# Side-chain substitutions in a minibinder against an ABM domain-containing protein

The binding site on this ABM domain-containing protein from Roseobacteraceae poses a problem of mixed chemistry. Aromatic and aliphatic side chains lie among lysines, glutamates and glutamines, spread over helices, strands and loops. A binder has to cover the nonpolar surface while finding partners for the polar groups it takes away from water.

Target sequence: MKDIVAKTEPITIVVQFQTKPGQQDHAKEVVNRILRDVLAEEGNVNVQMFQDPDDPTKFLFIETFVSKAAETAHTQTPHMQRFYQEIAEPLDGESTLAYWRPYGLFEGAGARTVDFDLPN

Starting minibinder, 83 residues: SNRKAVLINLKITVKSKAQNFDDELSKKLEEALEKSKNPEISLVDVIKAIKEILENSEVEEEYEEDKEEFIEVLDELIEMAKQ

Backbone model:
Amino acid sequence: MKDIVAKTEPITIVVQFQTKPGQQDHAKEVVNRILRDVLAEEGNVNVQMFQDPDDPTKFLFIETFVSKAAETAHTQTPHMQRFYQEIAEPLDGESTLAYWRPYGLFEGAGARTVDFDLPN
Amino acid sequence: SNRKAVLINLKITVKSKAQNFDDELSKKLEEALEKSKNPEISLVDVIKAIKEILENSEVEEEYEEDKEEFIEVLDELIEMAKQ
Repeated sequence: MKDIVAKTEPITIVVQFQTKPGQQDHAKEVVNRILRDVLAEEGNVNVQMFQDPDDPTKFLFIETFVSKAAETAHTQTPHMQRFYQEIAEPLDGESTLAYWRPYGLFEGAGARTVDFDLPN
Repeated sequence: SNRKAVLINLKITVKSKAQNFDDELSKKLEEALEKSKNPEISLVDVIKAIKEILENSEVEEEYEEDKEEFIEVLDELIEMAKQ
């Protein structure tokens, strides 16, 4: 059932997909090609990216936007349109998409000791 | 054929945009999308069915623009599916 009624409230999406065997590096390249553009979207708050520690073909993304309208605009950007085309090859089966209402987003003390490089 | 790529786009589009509508309309849209699981049904016909549901549905005034934008995206997806 839908929990989201207001277009102006922050929203979080949870995306999961699995790649064909041996296609995980291909999928990472496809994701890396759009990451800077996603982060540059006016409505993007945060992107978290995960790979299953026991199955390298499984991926999880948690993305927060300033509003439902921003999340919708995100899906229509040229970079996301290219992503949908390019991810088709390495993708195995269907992805899942779920909507969550963020009720907190914070960094802990340890955040300054962890760094992830943006792809070039 | 680019059926898989267009279908990925269509599924994301429907799930994202259906969030703006009541449960009854959202259910109809998702049921029409499920027809895409049958490869004998053309993706163009699936998208047209979704569009027809929207065109025949009344939405709250604050979502009329969202409905119109959704229809425009579906028209773009129809053109992509014809390739």

All structures and changes in binding described here are computational predictions, and none is an experimental observation.

The starting binder engages the site mainly through helix 1. Its Ile8 and Ile12 rest against target Tyr84, its Lys11 pairs with target Glu94, and its Ser16 hydrogen-bonds to target Lys68, Glu71 and Thr72. From helix 4, binder Asp66 forms a salt bridge with target Lys7. Each round makes one substitution in the binder and compares the result with the parent, the best design up to that point.

## Round 1: D22S

Applied to the parent, D22S is predicted to be binding-neutral. Binder Asp22 lies in a loop and only grazes target Lys2, while serine makes no lasting contact. The carboxylate seems to contribute little, and another small polar residue serves about as well. The parent is retained.

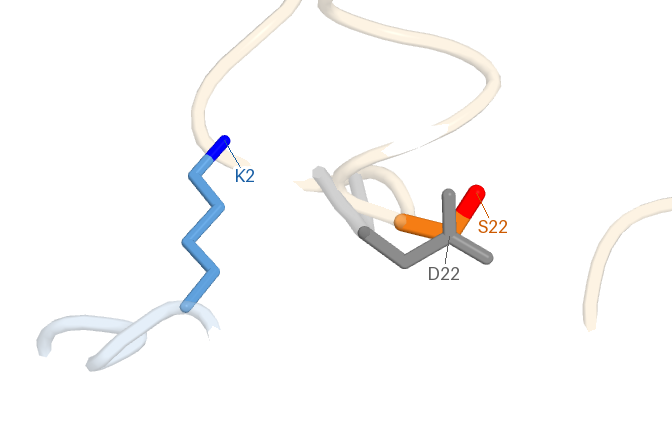
D22S beside target Lys2, with the old side chain in gray, the new one in orange and target residues in blue. Here and below, any dashes link polar atoms that lie close in one sampled model; the text counts only contacts that most of the models share.

## Round 2: D22P

Under D22P, the interface is expected to become weaker. The faint contact with target Lys2 gives way to a complex that cannot be modelled reliably. Since serine is tolerated, lost charge is an unlikely cause; proline more probably restricts the backbone of this loop. Asp22 stays.

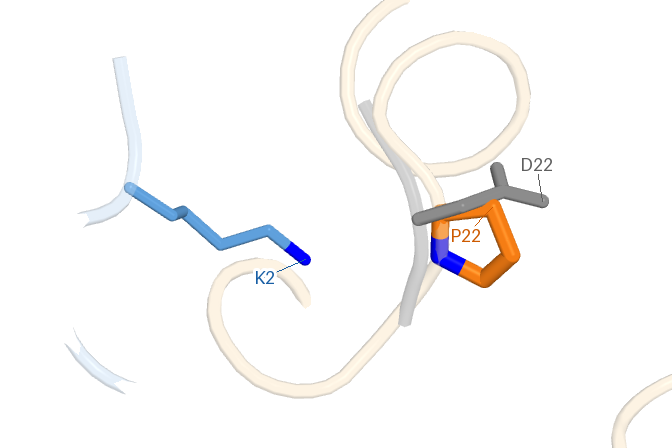
D22P overlaid on the parent's pose, with target Lys2.

## Round 3: A18I

The A18I variant has a higher predicted affinity than the parent. In helix 1, binder Ala18 has no persistent contact with the target, whereas isoleucine just reaches target Lys2. The extra nonpolar bulk may help at the rim of the interface, although so marginal a contact hardly explains the gain. This variant becomes the parent.

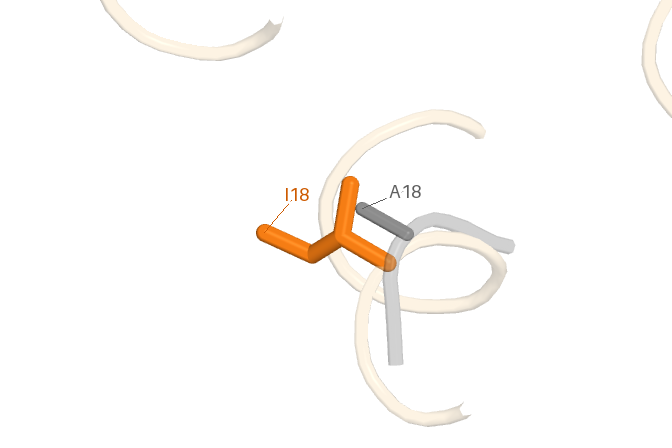
A18I, with no target residue near enough to be drawn.

## Round 4: D66F

Applied to the parent, D66F strongly disfavors binding in the model. Binder Asp66 forms the salt bridge from helix 4 to target Lys7, and with phenylalanine the binder has no dependable placement. A bulky, uncharged ring cannot replace that ion pair, which plausibly secures this side of the interface. The substitution is dropped.

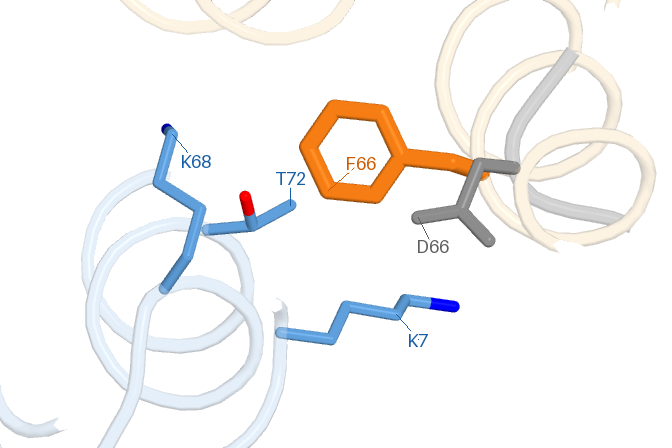
D66F with target Lys7, Lys68 and Thr72.

## Round 5: D22V

Under D22V, the computed interface becomes much weaker. In the present parent, binder Asp22 brushes target Ile4, yet a hydrophobic valine yields no credible bound arrangement. Taken with the serine and proline variants, this suggests that the loop accepts small polar residues but is strained by a β-branch or a ring. The parent is unchanged.

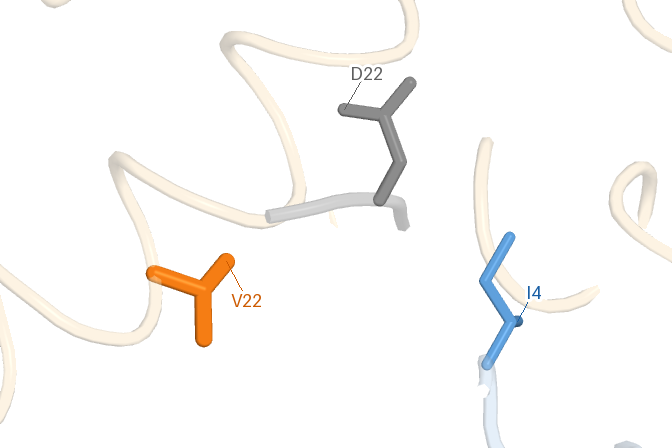
D22V overlaid on the parent's pose, with target Ile4.

## Round 6: K15H

For K15H, predicted affinity falls far below that of the parent. Binder Lys15, in helix 1, lies against Leu97 on a target strand; with histidine, the docking becomes uncertain. Lysine offers a flexible hydrocarbon stem with a charged tip, and a shorter, mostly neutral ring probably reproduces neither feature. Lys15 is kept.

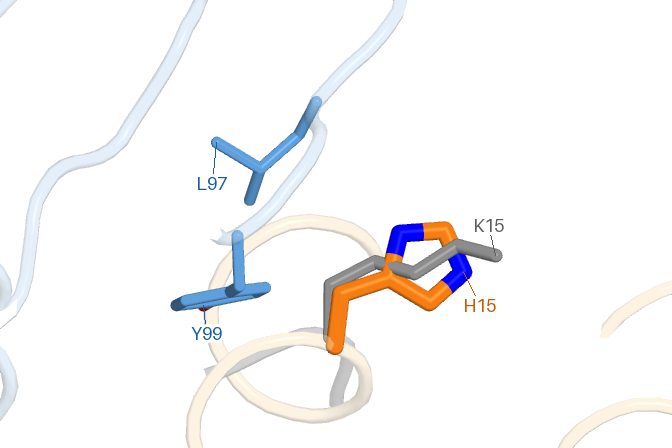
K15H with target Leu97 and Tyr99.

## Round 7: K4N

Applied to the parent, K4N is predicted to impair binding severely. Near the start of helix 1, binder Lys4 hydrogen-bonds to the backbone of target Ala88 and Leu91 and packs against Ala88, despite the nearby positive charge of target Lys20. The asparagine variant finds no well-defined position. Its side chain is probably too short to reach those backbone groups, and it is not carried forward.

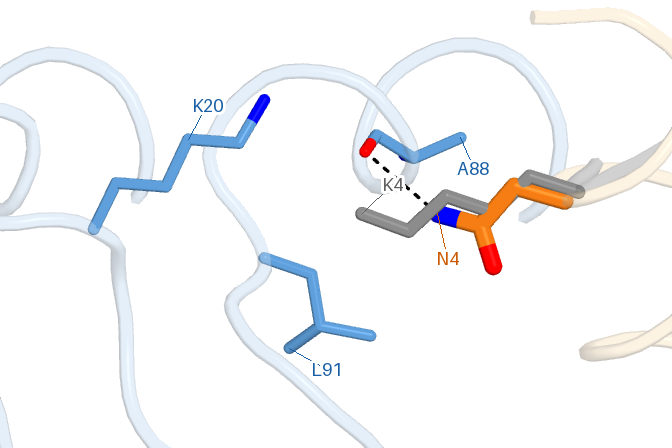
K4N with target Lys20, Ala88 and Leu91.

## Round 8: K37R

Under K37R, the interface is expected to weaken greatly. Binder Lys37, in helix 2, makes only glancing contact with target Glu94. Arginine preserves the charge, yet the model can no longer place the binder with confidence. The contacts do not account for so large an effect. The parent stands.

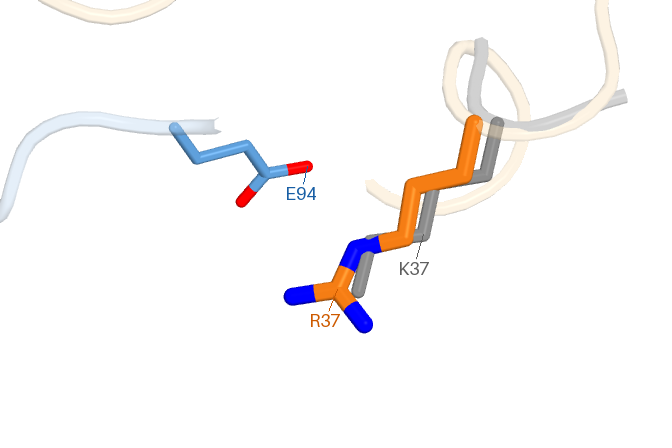
K37R overlaid on the parent's pose, with target Glu94.

## Round 9: A49S

With A49S, computed affinity rises above that of the parent. Position 49 lies in binder helix 3, where neither alanine nor serine maintains contact with the target. Any benefit of the added hydroxyl is presumably indirect, and the interface offers no explanation. The new parent carries A18I/A49S.

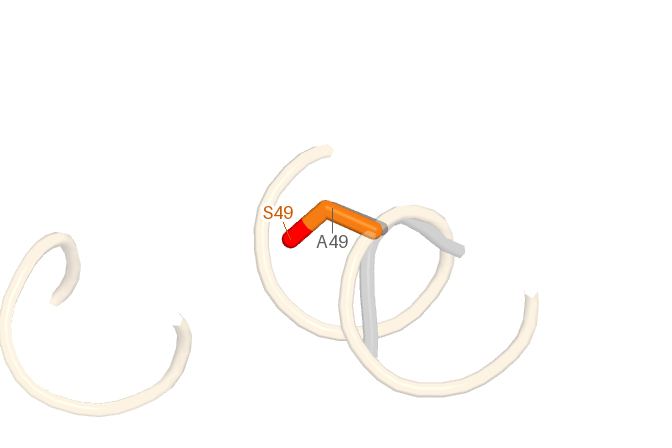
A49S, with no target residue within drawing range.

## Round 10: I8N

Applied to the parent, I8N heavily disfavors predicted binding. Binder Ile8 sits in a hydrophobic cluster of target Tyr84, Ile87, Ala88 and Leu91, and asparagine leaves the bound geometry unresolved. The likely cost is twofold: nonpolar packing is lost, and an amide is placed where it has few hydrogen-bonding partners. Ile8 remains.

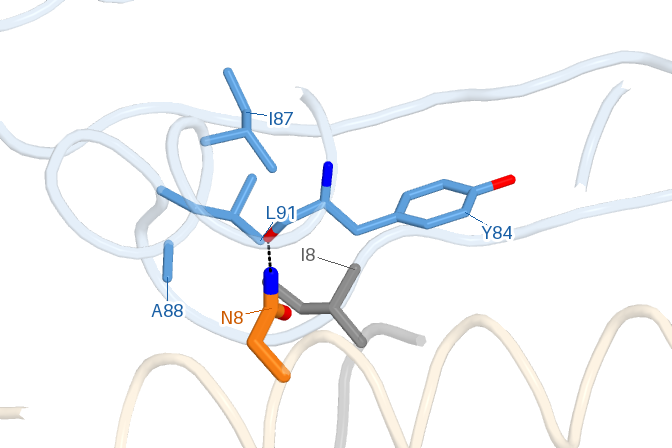
I8N with target Tyr84, Ile87, Ala88 and Leu91.

## Round 11: D23P

Under D23P, the modelled interface becomes neither stronger nor weaker. Binder Asp23, in helix 2, packs against target Lys2 and hydrogen-bonds to its backbone. Proline keeps the packing without the bond, which therefore appears dispensable. Proline is often accommodated at the start of a helix, and that may explain the contrast with position 22. The parent is retained.

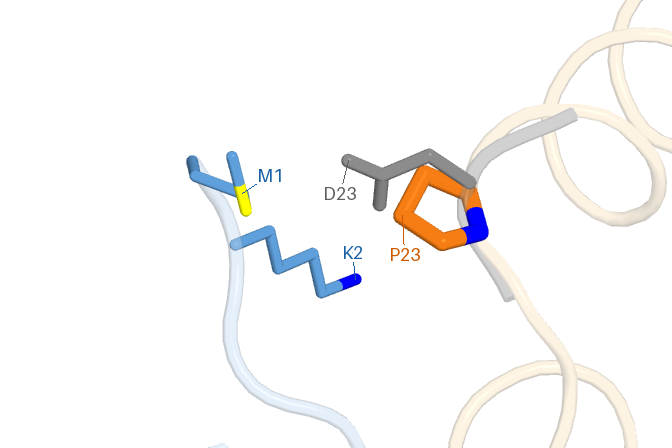
D23P with target Met1 and Lys2.

## Round 12: K4L

The K4L variant shows a steep drop in predicted affinity. Binder Lys4 packs against target Ala88 and Leu91 and bonds to their backbone; with leucine, no reliable complex emerges. Both asparagine and leucine remove the like charge near target Lys20, and both fare badly. A long side chain ending in a hydrogen-bond donor thus seems worth more than relief from that repulsion. Lys4 stays.

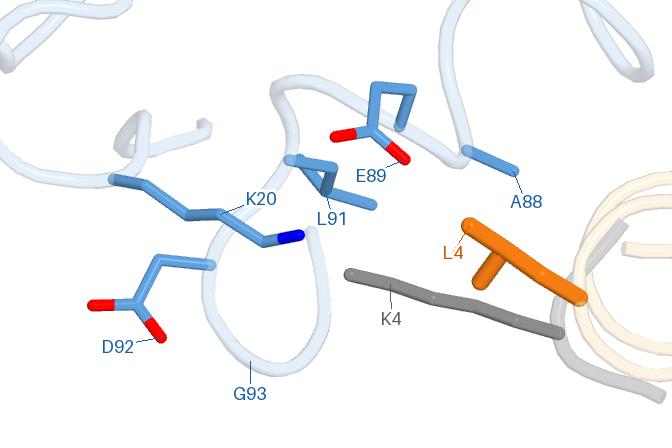
K4L overlaid on the parent's pose, with target residues including Lys20, Ala88 and Leu91.

## Round 13: K15M

Applied to the parent, K15M is computed to be highly unfavorable for binding. Methionine might be expected to imitate the packing of binder Lys15 on target Leu97, but the variant has no convincing binding mode. Together with the histidine result, this hints that the terminal amine matters, although no salt bridge is seen to confirm it. The substitution is discarded.

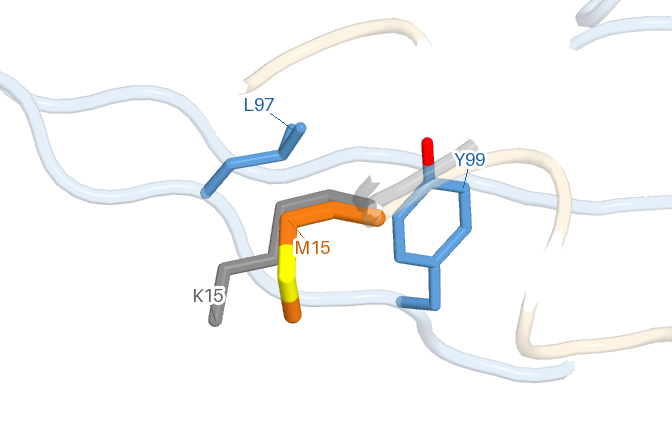
K15M overlaid on the parent's pose, with target Leu97 and Tyr99.

## Round 14: A5Q

Under A5Q, the predicted interface becomes far weaker. Binder Ala5, in helix 1, packs against Gln85 on a target helix, and glutamine leaves the binder's orientation in doubt. The two helices probably approach too closely here to admit a longer side chain, even one capable of hydrogen bonding. The parent is unchanged.

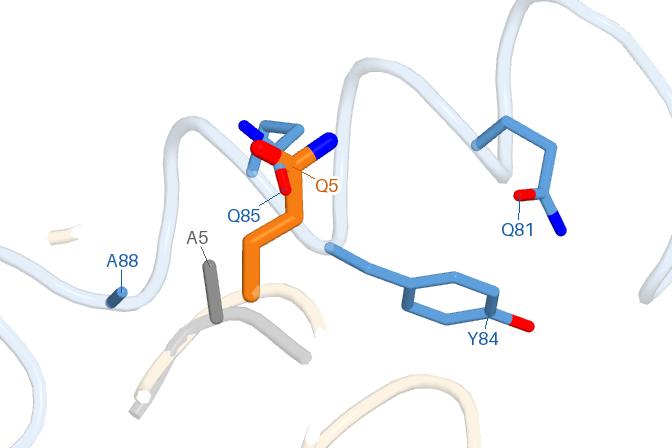
A5Q overlaid on the parent's pose, with target Gln81, Tyr84, Gln85 and Ala88.

## Round 15: A5V

For A5V, expected affinity is much lower than for the parent. Valine is a modest, nonpolar enlargement of the binder methyl group that meets target Gln85, yet it too gives no trustworthy docking. Because polar and nonpolar replacements suffer alike, size is the simplest explanation, perhaps compounded by valine's lower helix propensity. Ala5 is kept.

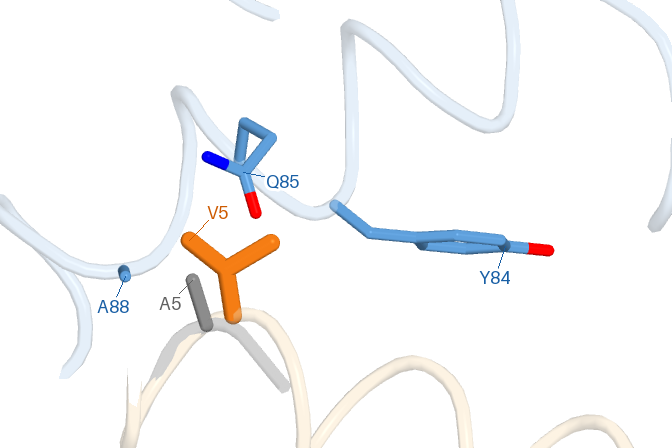
A5V overlaid on the parent's pose, with target Tyr84, Gln85 and Ala88.

## Round 16: S16W

Applied to the parent, S16W sharply disfavors modelled binding. Binder Ser16, in helix 1, hydrogen-bonds through its backbone to target Lys68 and Tyr99, and through its hydroxyl to target Lys68 and Glu71. The tryptophan variant cannot be positioned with any assurance. An indole probably crowds this polar junction as well as removing the hydroxyl. The parent stands.

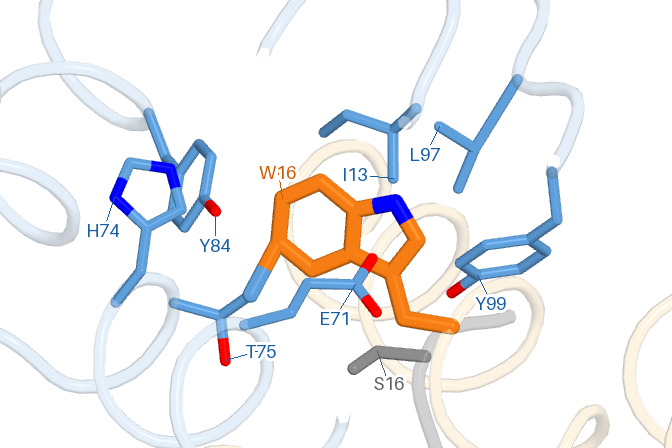
S16W with target residues including Glu71, Thr75, Tyr84, Leu97 and Tyr99.

## Round 17: Q19E

Under Q19E, the interface is predicted to become much weaker. Binder Gln19, in helix 1, packs on target Val5, Lys68 and Tyr99 and shares a backbone-to-backbone hydrogen bond with Val5. Glutamate keeps the packing on Lys68 and Tyr99 but loses hold of Val5. Also lost are the hydrogen bonds from binder Asn20 to the target Val5 backbone and from the binder Glu62 backbone to target Lys7.

The side chains are almost the same shape, so the new charge or the missing amide donor probably unsettles the target's N-terminal loop. Gln19 remains.

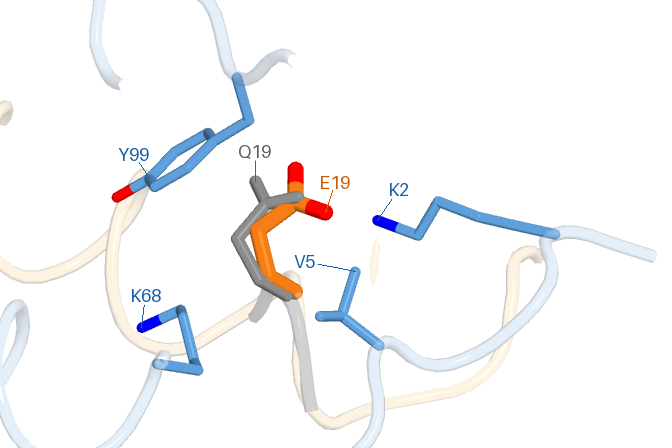
Q19E with target Lys2, Val5, Lys68 and Tyr99.

## Round 18: K17Y

The K17Y variant has a far higher predicted affinity than the parent. Both lysine and tyrosine at this helix 1 position pack against target Thr72, and with tyrosine a new hydrogen bond appears between binder Thr13 and target Gln76. The broad ring may cover the threonine better and settle the helix so that Thr13, one turn away, meets its partner. K17Y joins the parent.

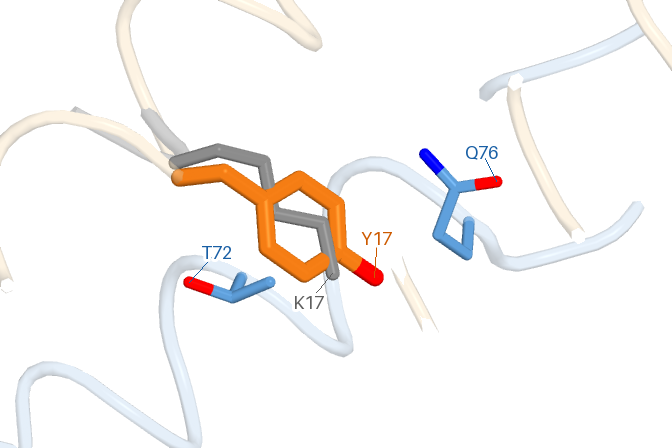
K17Y with target Thr72 and Gln76.

## Round 19: S16D

Applied to the parent, S16D is expected to weaken binding greatly. The hydroxyl of binder Ser16 now bonds to target Lys68, Glu71 and Thr72, whereas aspartate gives no secure placement. A carboxylate could pair with Lys68, but it cannot donate a hydrogen bond and would probably repel Glu71. Together with the tryptophan result, this points to a need for a small, neutral hydroxyl. The parent is retained.

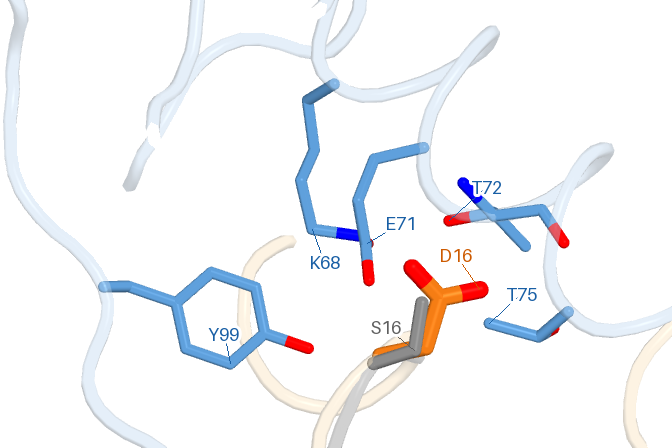
S16D overlaid on the parent's pose, with target Lys68, Glu71, Thr72, Thr75 and Tyr99.

## The resulting design

The best design is K17Y/A18I/A49S. It is predicted to bind far better than the starting minibinder, and its interface is modelled with confidence.

Final sequence: SNRKAVLINLKITVKSYIQNFDDELSKKLEEALEKSKNPEISLVDVIKSIKEILENSEVEEEYEEDKEEFIEVLDELIEMAKQ

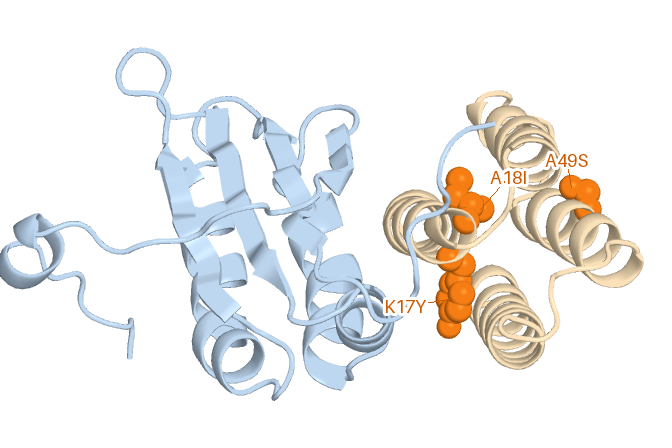
The final complex, with the target in pale blue, the binder in pale orange and the substituted side chains as orange spheres.

## What the target asks of a binder

The predictions favor an interface carried by binder helix 1. Position 8 calls for a hydrophobic side chain against target Tyr84, Ile87, Ala88 and Leu91, and position 5 for one as small as alanine. Lysine is preferred at position 4, where it reaches the target backbone, and at position 15, over target Leu97. Serine at 16 suits the polar junction around target Lys68 and Glu71, and neutral glutamine at 19 supports the contacts with target Val5. Tyrosine at 17, against target Thr72, brings the largest predicted gain.

Outside that helix, the model favors aspartate at binder position 66 opposite target Lys7 and a small polar residue at 22. Binder Ile18 and Ser49 help for less evident reasons. Binder Lys11, Ile12 and Asn9 also engage the target, but their importance is untested.

The changes to avoid in the binder, according to the predictions, are added bulk at 5 or 16, a polar residue at 8, negative charge at 16 or 19, loss of charge at 4, 15 or 66, proline or valine at 22, and arginine at 37.